Reading a nanobody interface on a bacterial HMA domain, one mutation at a time

The target is an HMA domain-containing protein from a Bacteroidales bacterium, and the sequence shown may be only one domain of it. HMA domains are small folds best known for handling metal ions. The binder is a nanobody of 126 residues, numbered here sequentially along the chain.

Nothing here was measured in a lab: the structures are computed, and each effect is called from a structure prediction model's own score for the interface.

Target sequence: MNTDRFIVANMKCNGCANIIKTELSRVDGISEIYIDLTKSEVIVNYASEKLTTNDIAKTLGNIGYPVVS
Starting nanobody: QVQLVESGGGSVQAGGSLRLSCAASGNTSRIRVMGWFRQAPGKEREGVAALITRDGSTYYADSVKGRFTVSLDNAKNTVYLQMNSLKPEDTALYYCAATNVVFLDAQLDSEFYDYWGQGTQVTVSA

A model of the two together, with the target as the first chain:
């Protein structure tokens, strides 16, 4: 299990946070998701044998919330 | 999926106490936050208390802080709301809710919860 922290662009409202929740919850290998709207922060626990940091970052970008750092 | 069943509601005089229970069943292993909400007639539903299941952290609305306590029994998959020093203003239909994502700055926001109970009525007489 790995844990990655992402700062994302465009997550400015509850609806944005809900989209991220919904889309990341569909990803096989993600076990926990933490979202802090105030910090634009998404923290993800995931199975390192199924996903890489880059896979998760790519997913966030594809749904409209690209990783800033 | 997940089913939530509340119990423990009833009528009590002001200054009294009640304890609500919410038993979770079904696919409960992914639940990360359990919360209590309430809705009085003619008012919007509001968050009351929430608990993060992983570390036991608790969050309370200002209107209930110091009077209400949320707790979890992991062995029974049951969350409790201990309500002390009840006021007529606490009269409402109380709902248990759960979600599988932790929203660190919005634990009392109802739109982030996926699973909901049927509600249990609490009535506080003056």
């Amino acid at each position: 299990m790995n844990t990655d922290r992402f700062i994302v662009a465009n997550m400015k409202c509850n609806g944005c946070a809900n989209i991220i929740k919904t889309e990341l919850s569909r990803v096989d290998g993600i076990s926990e998701i933490y979202i802090d709207l105030t910090k634009s922060e998404v923290i993800v626990n995931y199975a390192s044998e199924k996903l890489t940091t880059n896979d998760i970052a790519k997913t966030l970008g594809n749904i409209g919330y690209p990783v800033v750092s | 999926q997940v089913q939530l069943v509340e119990s423990g509601g009833g009528s009590v005089q002001a200054g009294g106490s009640l304890r609500l229970s919410c038993a979770a069943s079904g696919n409960t292993s992914r639940i990360r936050v359990m919360g209590w909400f309430r809705q009085a007639p003619g008012k919007e539903r509001e968050g009351v208390a929430a608990l993060i299941t992983r570390d036991g952290s608790t969050y309370y609305a200002d209107s209930v802080k110091g009077r209400f306590t949320v707790s979890l029994d992991n062995a029974k998959n049951t969350v409790y709301l201990q309500m002390n020093s009840l006021k007529p203003e606490d009269t409402a239909l109380y709902y248990c809710a759960a979600t599988n994502v932790v929203f660190l700055d919005a634990q009392l926001d109802s739109e982030f919860y996926d699973y909901w109970g049927q509600g249990t009525q609490v009535t506080v007489s003056a």

The modelled site on the target has two main parts. One is a strand running from S31 to D36, with I33 and I35 offering greasy side chains and E32 and D36 offering negative charge. The other is a helix face with N14, A17, N18 and K21. The target's L37 and T38, at the start of another helix, complete the patch.

The nanobody covers this mostly with its third loop, CDR3. The backbones of V102 and L104 hydrogen-bond with the target strand at I33 and I35, while F103 and F112 reach the helix. D114 forms a salt bridge with the target's K21, and R32 and R54, from the other two loops, do the same with E32. The starting design is the first current lead, and each mutant below is compared with whatever lead stands at that point.

Is the F112T mutant going to bind the target worse than the current lead?

Result: Yes, worse, by prediction. In the lead, F112 in CDR3 packs against the target's N14, A17 and N18. The model gives no dependable placement for T112, so its new contacts are unknown. A likely reason is size: threonine is much smaller than phenylalanine and has no ring to cover that helix face. The lead stays as it was.

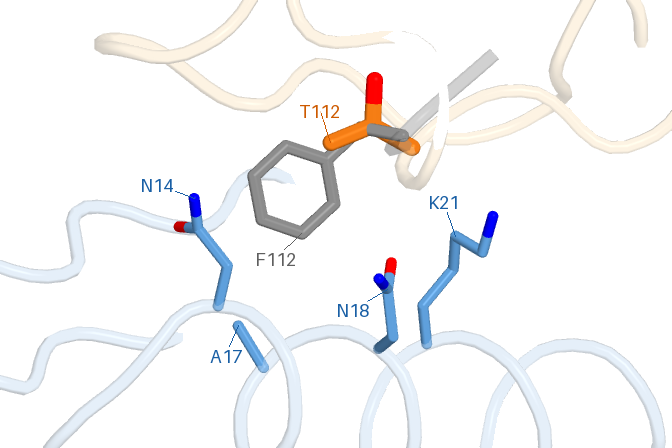
Close-up of F112T, with the old side chain in gray, the new one in orange and the target's N14, A17, N18 and K21 in blue. The close-ups each come from a single predicted structure, whose polar contacts are dashed; a bond that most other predictions lack is treated as absent in the text.

True or false: F103H would cost the binder some of its binding to the target.

Result: True, the model predicts that binding is lost. F103 sits mid-CDR3 and packs on the target's A17, K21 and I35, bridging helix and strand. H103 has no reliable modelled position. Histidine keeps an aromatic ring but is more polar, which probably suits this partly greasy spot less well. The lead is unchanged.

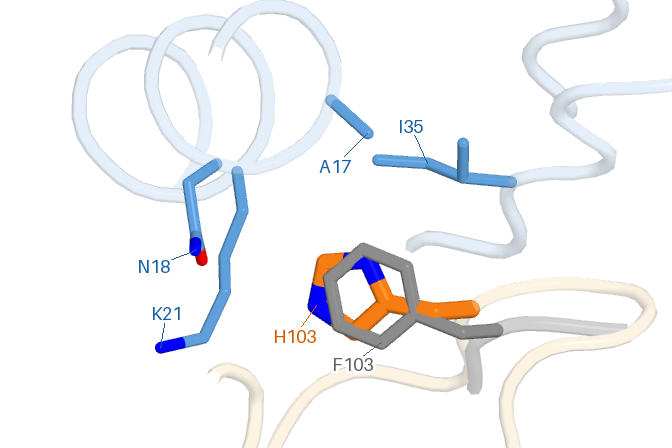
Close-up of F103H, laid onto the earlier design's pose, with the target's A17, N18, K21 and I35.

Is complex formation with the target favoured or disfavoured by F112M?

Result: Disfavoured, according to the prediction. This returns to F112 and its packing on the target's N14, A17 and N18. Methionine is greasy and fairly large, yet the model cannot settle where M112 goes. What it lacks is the aromatic ring, so a flat, rigid side chain may matter here. The lead carries on without this mutation.

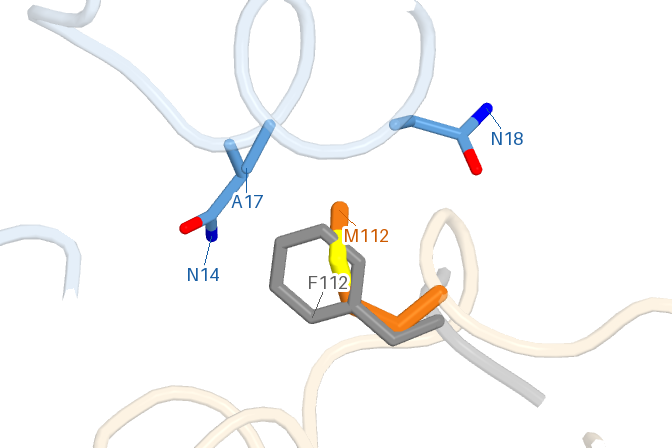
Close-up of F112M, with the target's N14, A17 and N18.

Does the T99S mutant retain less affinity for the target than the current lead?

Result: No, it is predicted to hold more. Residue 99 lies near the start of CDR3, and both T99 and S99 make only marginal contact with the target's K21. Elsewhere, F112 even loses its packing on A17. The contacts do not explain the gain. T99S is carried forward, and the mutant becomes the current lead.

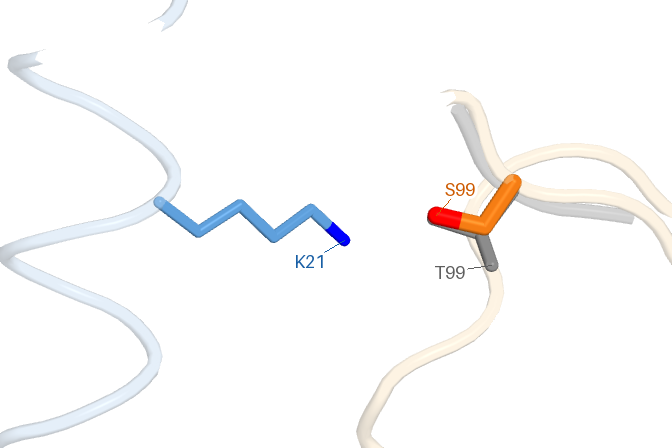
Close-up of T99S, with the target's K21.

Is the F112T mutant, now built on the S99 background, going to bind the target worse?

Result: Yes, worse again, by prediction. In this lead F112 packs on the target's N14 and N18, and its backbone hydrogen-bonds to K21. T112 keeps the backbone bond but loses the packing. Other contacts reshuffle: S99 gains a hydrogen bond to K21, F103 packs on N18 and the backbone of E111 bonds to N18, while R32 loses a bond to the backbone of S31 and E111 loses one to N14. The missing aromatic packing plausibly outweighs the gains. The lead stays.

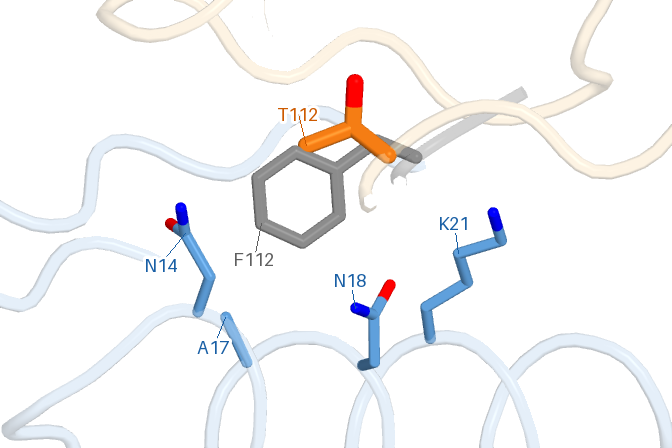
Close-up of F112T on the S99 background, with the target's N14, A17, N18 and K21.

True or false: D109N would cost the binder some of its binding to the target.

Result: False; the model expects binding to be retained at about the same level. D109, in the later part of CDR3, hydrogen-bonds to the target's N14. N109 only grazes that residue. Asparagine is close to aspartate in size but carries no charge, so neither the charge nor this one hydrogen bond seems essential. With no predicted gain, the mutation is not kept.

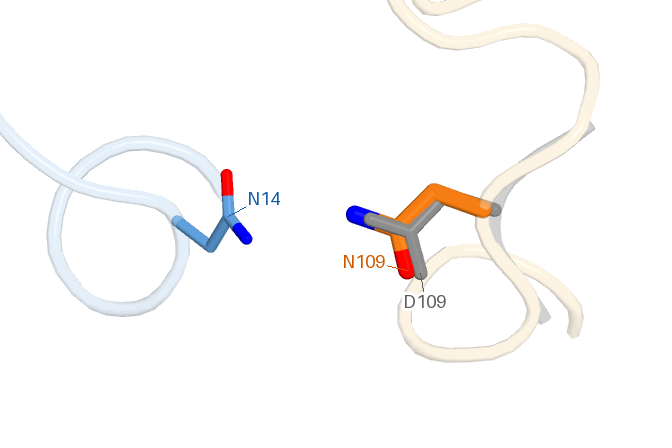
Close-up of D109N, with the target's N14.

Is complex formation with the target favoured or disfavoured by V102T?

Result: Strongly disfavoured, in the model's estimate. V102 is in the stretch of CDR3 that pairs with the target strand: its backbone hydrogen-bonds with I33 and I35, and its side chain packs on Y34. T102 has no trustworthy modelled pose. Threonine is close to valine in shape but more polar, so the loss hints that this position prefers a purely greasy side chain. The lead is untouched.

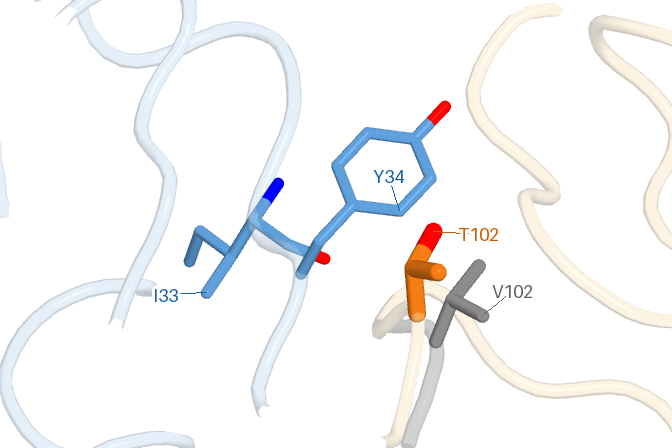
Close-up of V102T, laid onto the earlier design's pose, with the target's I33 and Y34.

Does the D109G mutant retain less affinity for the target than the current lead?

Result: Yes, far less, by prediction. D109 hydrogen-bonds to the target's N14, and G109 has no side chain to do so. Yet D109N also gave up that bond at little predicted cost, so the bond alone is a poor explanation. Glycine is also the most flexible residue, and a looser CDR3 is one possible cause. The model's placement here is uncertain, and the lead remains.

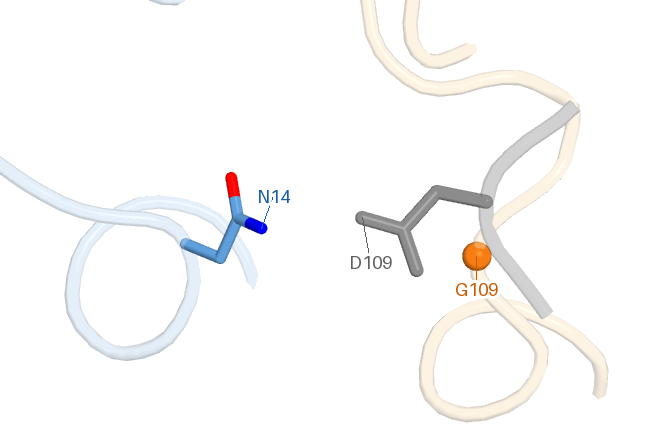
Close-up of D109G, with the target's N14.

Is the F103D mutant going to bind the target worse?

Result: Yes, much worse, the model predicts. F103 packs on the target's A17, K21 and I35. Aspartate could in principle attract the positive K21, but the model finds no settled position for D103. Swapping a large greasy ring for a small charged group probably gives up too much packing. The mutation is dropped.

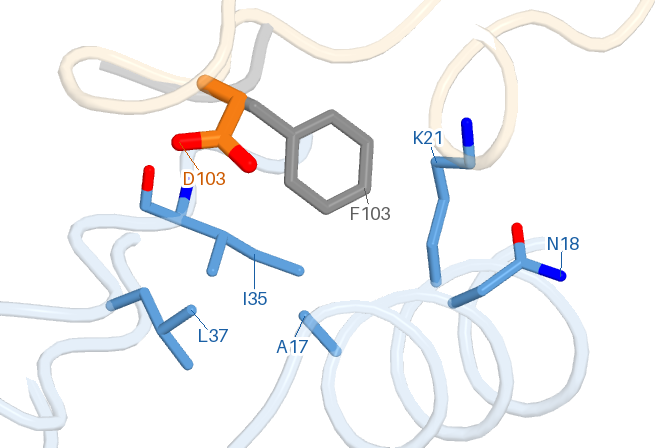
Close-up of F103D, with the target's A17, N18, K21, I35 and L37.

True or false: L104W would cost the binder some of its binding to the target.

Result: True, and the predicted loss is large. L104 packs on the target's Y34 and D36, while its backbone hydrogen-bonds with I35. W104 cannot be placed with confidence. Both residues are greasy, so the likelier problem is bulk: tryptophan is far larger than leucine, and there may be no room for it beside the strand. The lead holds.

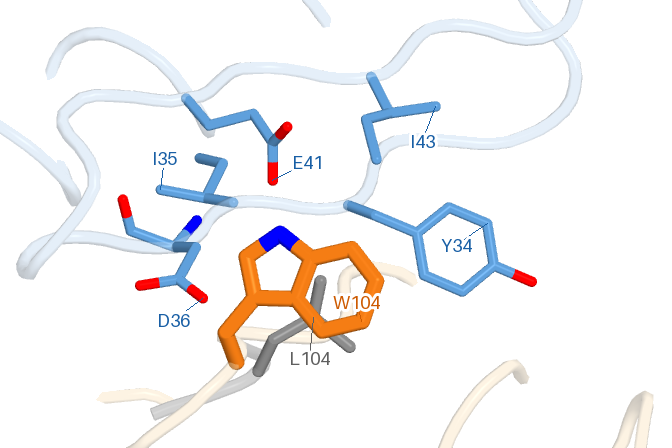
Close-up of L104W, laid onto the earlier design's pose, with the target's Y34, I35, D36, E41 and I43.

Is complex formation with the target favoured or disfavoured by V102M?

Result: Strongly disfavoured, by prediction. Here V102, with its backbone bonds to the target's I33 and I35 and its packing on Y34, gives way to a side chain that is greasy but longer and more flexible. M102 has no clear modelled position. Set beside V102T, this suggests that greasiness alone is not enough and that valine's compact shape also counts. The lead does not change.

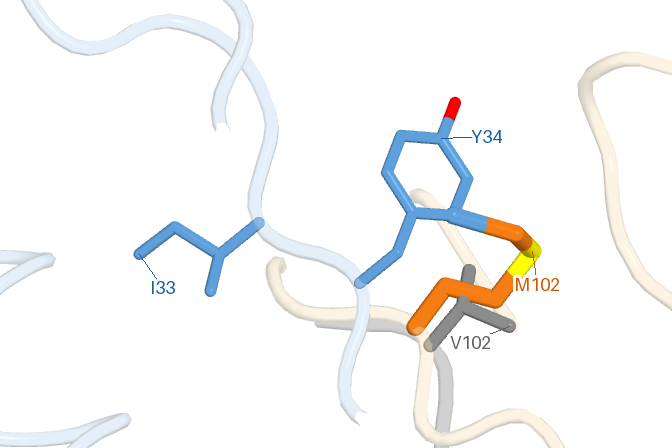
Close-up of V102M, with the target's I33 and Y34.

Does the F112L mutant retain less affinity for the target than the current lead?

Result: Yes, far less, in the model's view. F112 packs on the target's N14 and N18, with a backbone hydrogen bond to K21. The pose of L112 is not reliable. Leucine is greasy but not aromatic, which agrees with the threonine and methionine results: the ring itself appears to be what the site rewards. The lead stays put.

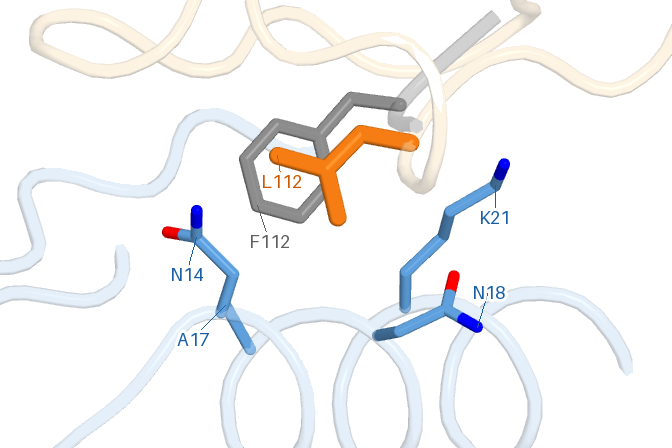
Close-up of F112L, with the target's N14, A17, N18 and K21.

Is the D105P mutant going to bind the target worse?

Result: Yes, the predicted drop is large. D105 packs on the target's D36, L37 and T38, and its side chain hydrogen-bonds to the backbones of L37 and T38 and to T38's side chain. It does this despite sitting near the like-charged D36. P105 has no dependable pose, but proline's side chain cannot form hydrogen bonds, a probable reason for the loss. The lead is kept.

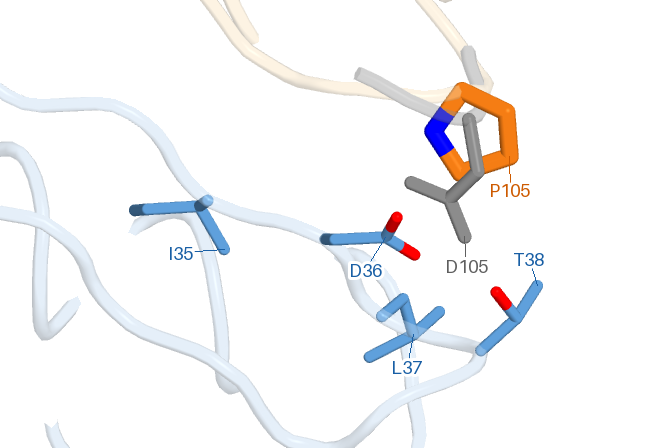
Close-up of D105P, with the target's I35, D36, L37 and T38.

True or false: Q107P would cost the binder some of its binding to the target.

Result: False; it is predicted to gain binding. Residue 107 is in CDR3 but makes no steady contact with the target, either as Q107 or as P107. The one listed change is a small loss, D105's packing on T38. The contacts therefore leave the gain unexplained, though proline's rigidity might help to hold the loop in shape. Q107P joins T99S in the new lead.

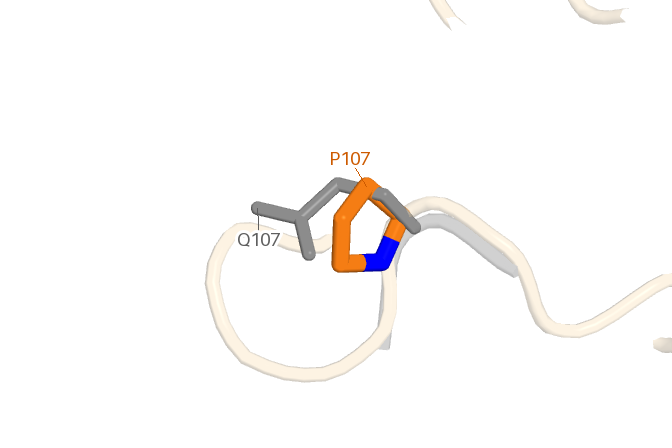
Close-up of Q107P, where no target residue is close enough to be drawn.

Is complex formation with the target favoured or disfavoured by A106Q?

Result: Favoured, the model predicts. A106, next to P107 in CDR3, has no steady target contact. Q106 hydrogen-bonds to the target's N14, and D105 regains its packing on T38. The longer, polar glutamine can reach a polar partner that alanine cannot, which plausibly accounts for the gain. A106Q is carried forward, giving a lead with S99, Q106 and P107.

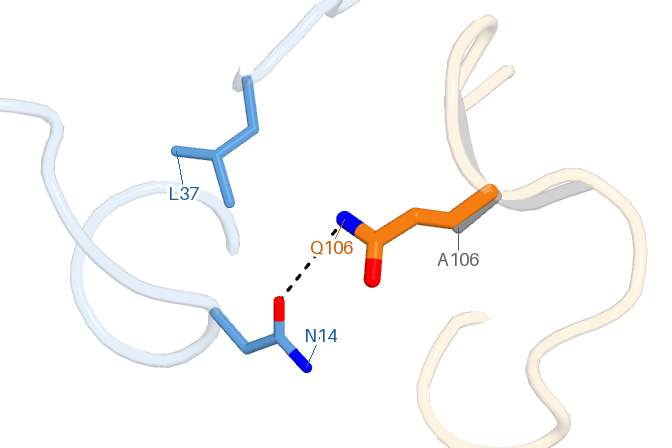
Close-up of A106Q, with the target's N14 and L37.

Does the D105Y mutant retain less affinity for the target than the current lead?

Result: Yes, far less, by prediction. D105 is again the residue packed on the target's D36, L37 and T38 and hydrogen-bonded to L37 and T38. The model does not settle on a pose for Y105. Tyrosine can form hydrogen bonds, but it is much bulkier and uncharged, so it probably cannot replace a small acidic group here. The lead is unchanged.

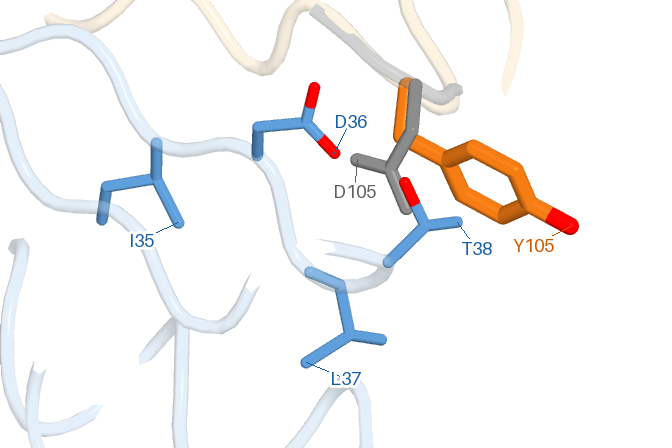
Close-up of D105Y, with the target's I35, D36, L37 and T38.

Is the R30M mutant going to bind the target worse?

Result: Yes, much worse, in the model's estimate. R30, in CDR1, uses its side chain to hydrogen-bond to the backbone of the target's I30. M30 makes no steady contact, as methionine has neither the charge nor the polar groups of arginine. N100 picks up a hydrogen bond to S25, but that evidently does not make up for the change. The mutation is not kept.

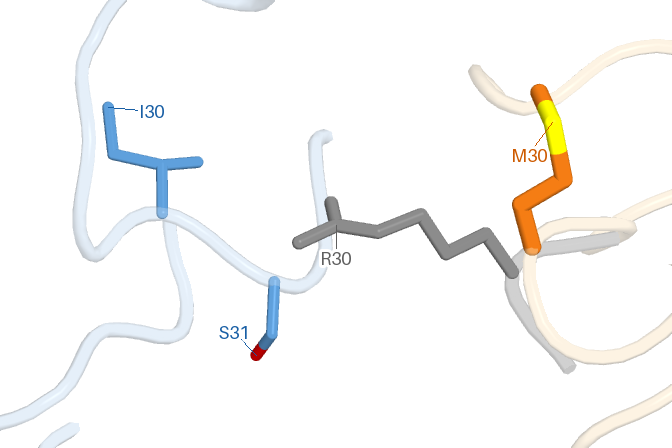
Close-up of R30M, with the target's I30 and S31.

The best design overall is therefore the nanobody with T99S, Q107P and A106Q. It is predicted to bind far better than the starting design, though the model is only moderately confident in its interface.

Final nanobody: QVQLVESGGGSVQAGGSLRLSCAASGNTSRIRVMGWFRQAPGKEREGVAALITRDGSTYYADSVKGRFTVSLDNAKNTVYLQMNSLKPEDTALYYCAASNVVFLDQPLDSEFYDYWGQGTQVTVSA

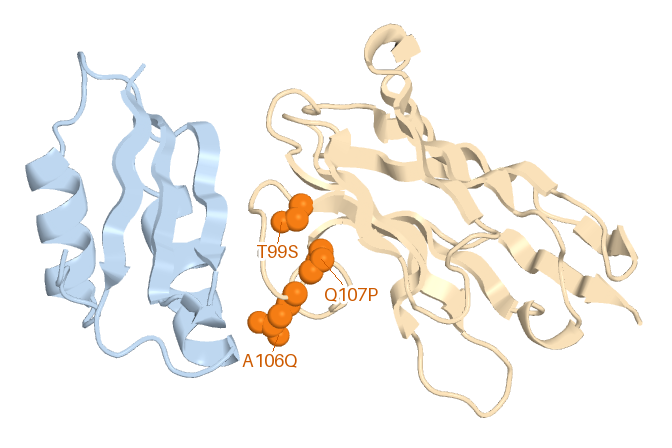
The whole final complex, with the target in pale blue, the binder in pale orange and the side chains that differ from the start as orange spheres.

What does this target want from a binder? The predictions favor a CDR3 that pairs with the strand through its backbone at 102 and 104. They favor compact, greasy valine at 102, where both a polar and a longer side chain fail, and leucine rather than bulky tryptophan at 104. Facing the helix, they favor phenylalanine at 103, over histidine or aspartate, and at 112, where threonine, methionine and leucine all lose.

Polar positions need more specific chemistry. Aspartate suits 105, where it hydrogen-bonds to L37 and T38, and arginine suits 30. Glutamine at 106 gains a bond to N14. At 109, asparagine serves about as well as aspartate, but glycine is best avoided. Serine at 99 and proline at 107 also help in the model, for reasons the contacts do not show. The salt bridges from R32 and R54 to E32, and from D114 to K21, match opposite charges and look worth keeping, although no mutation tested them.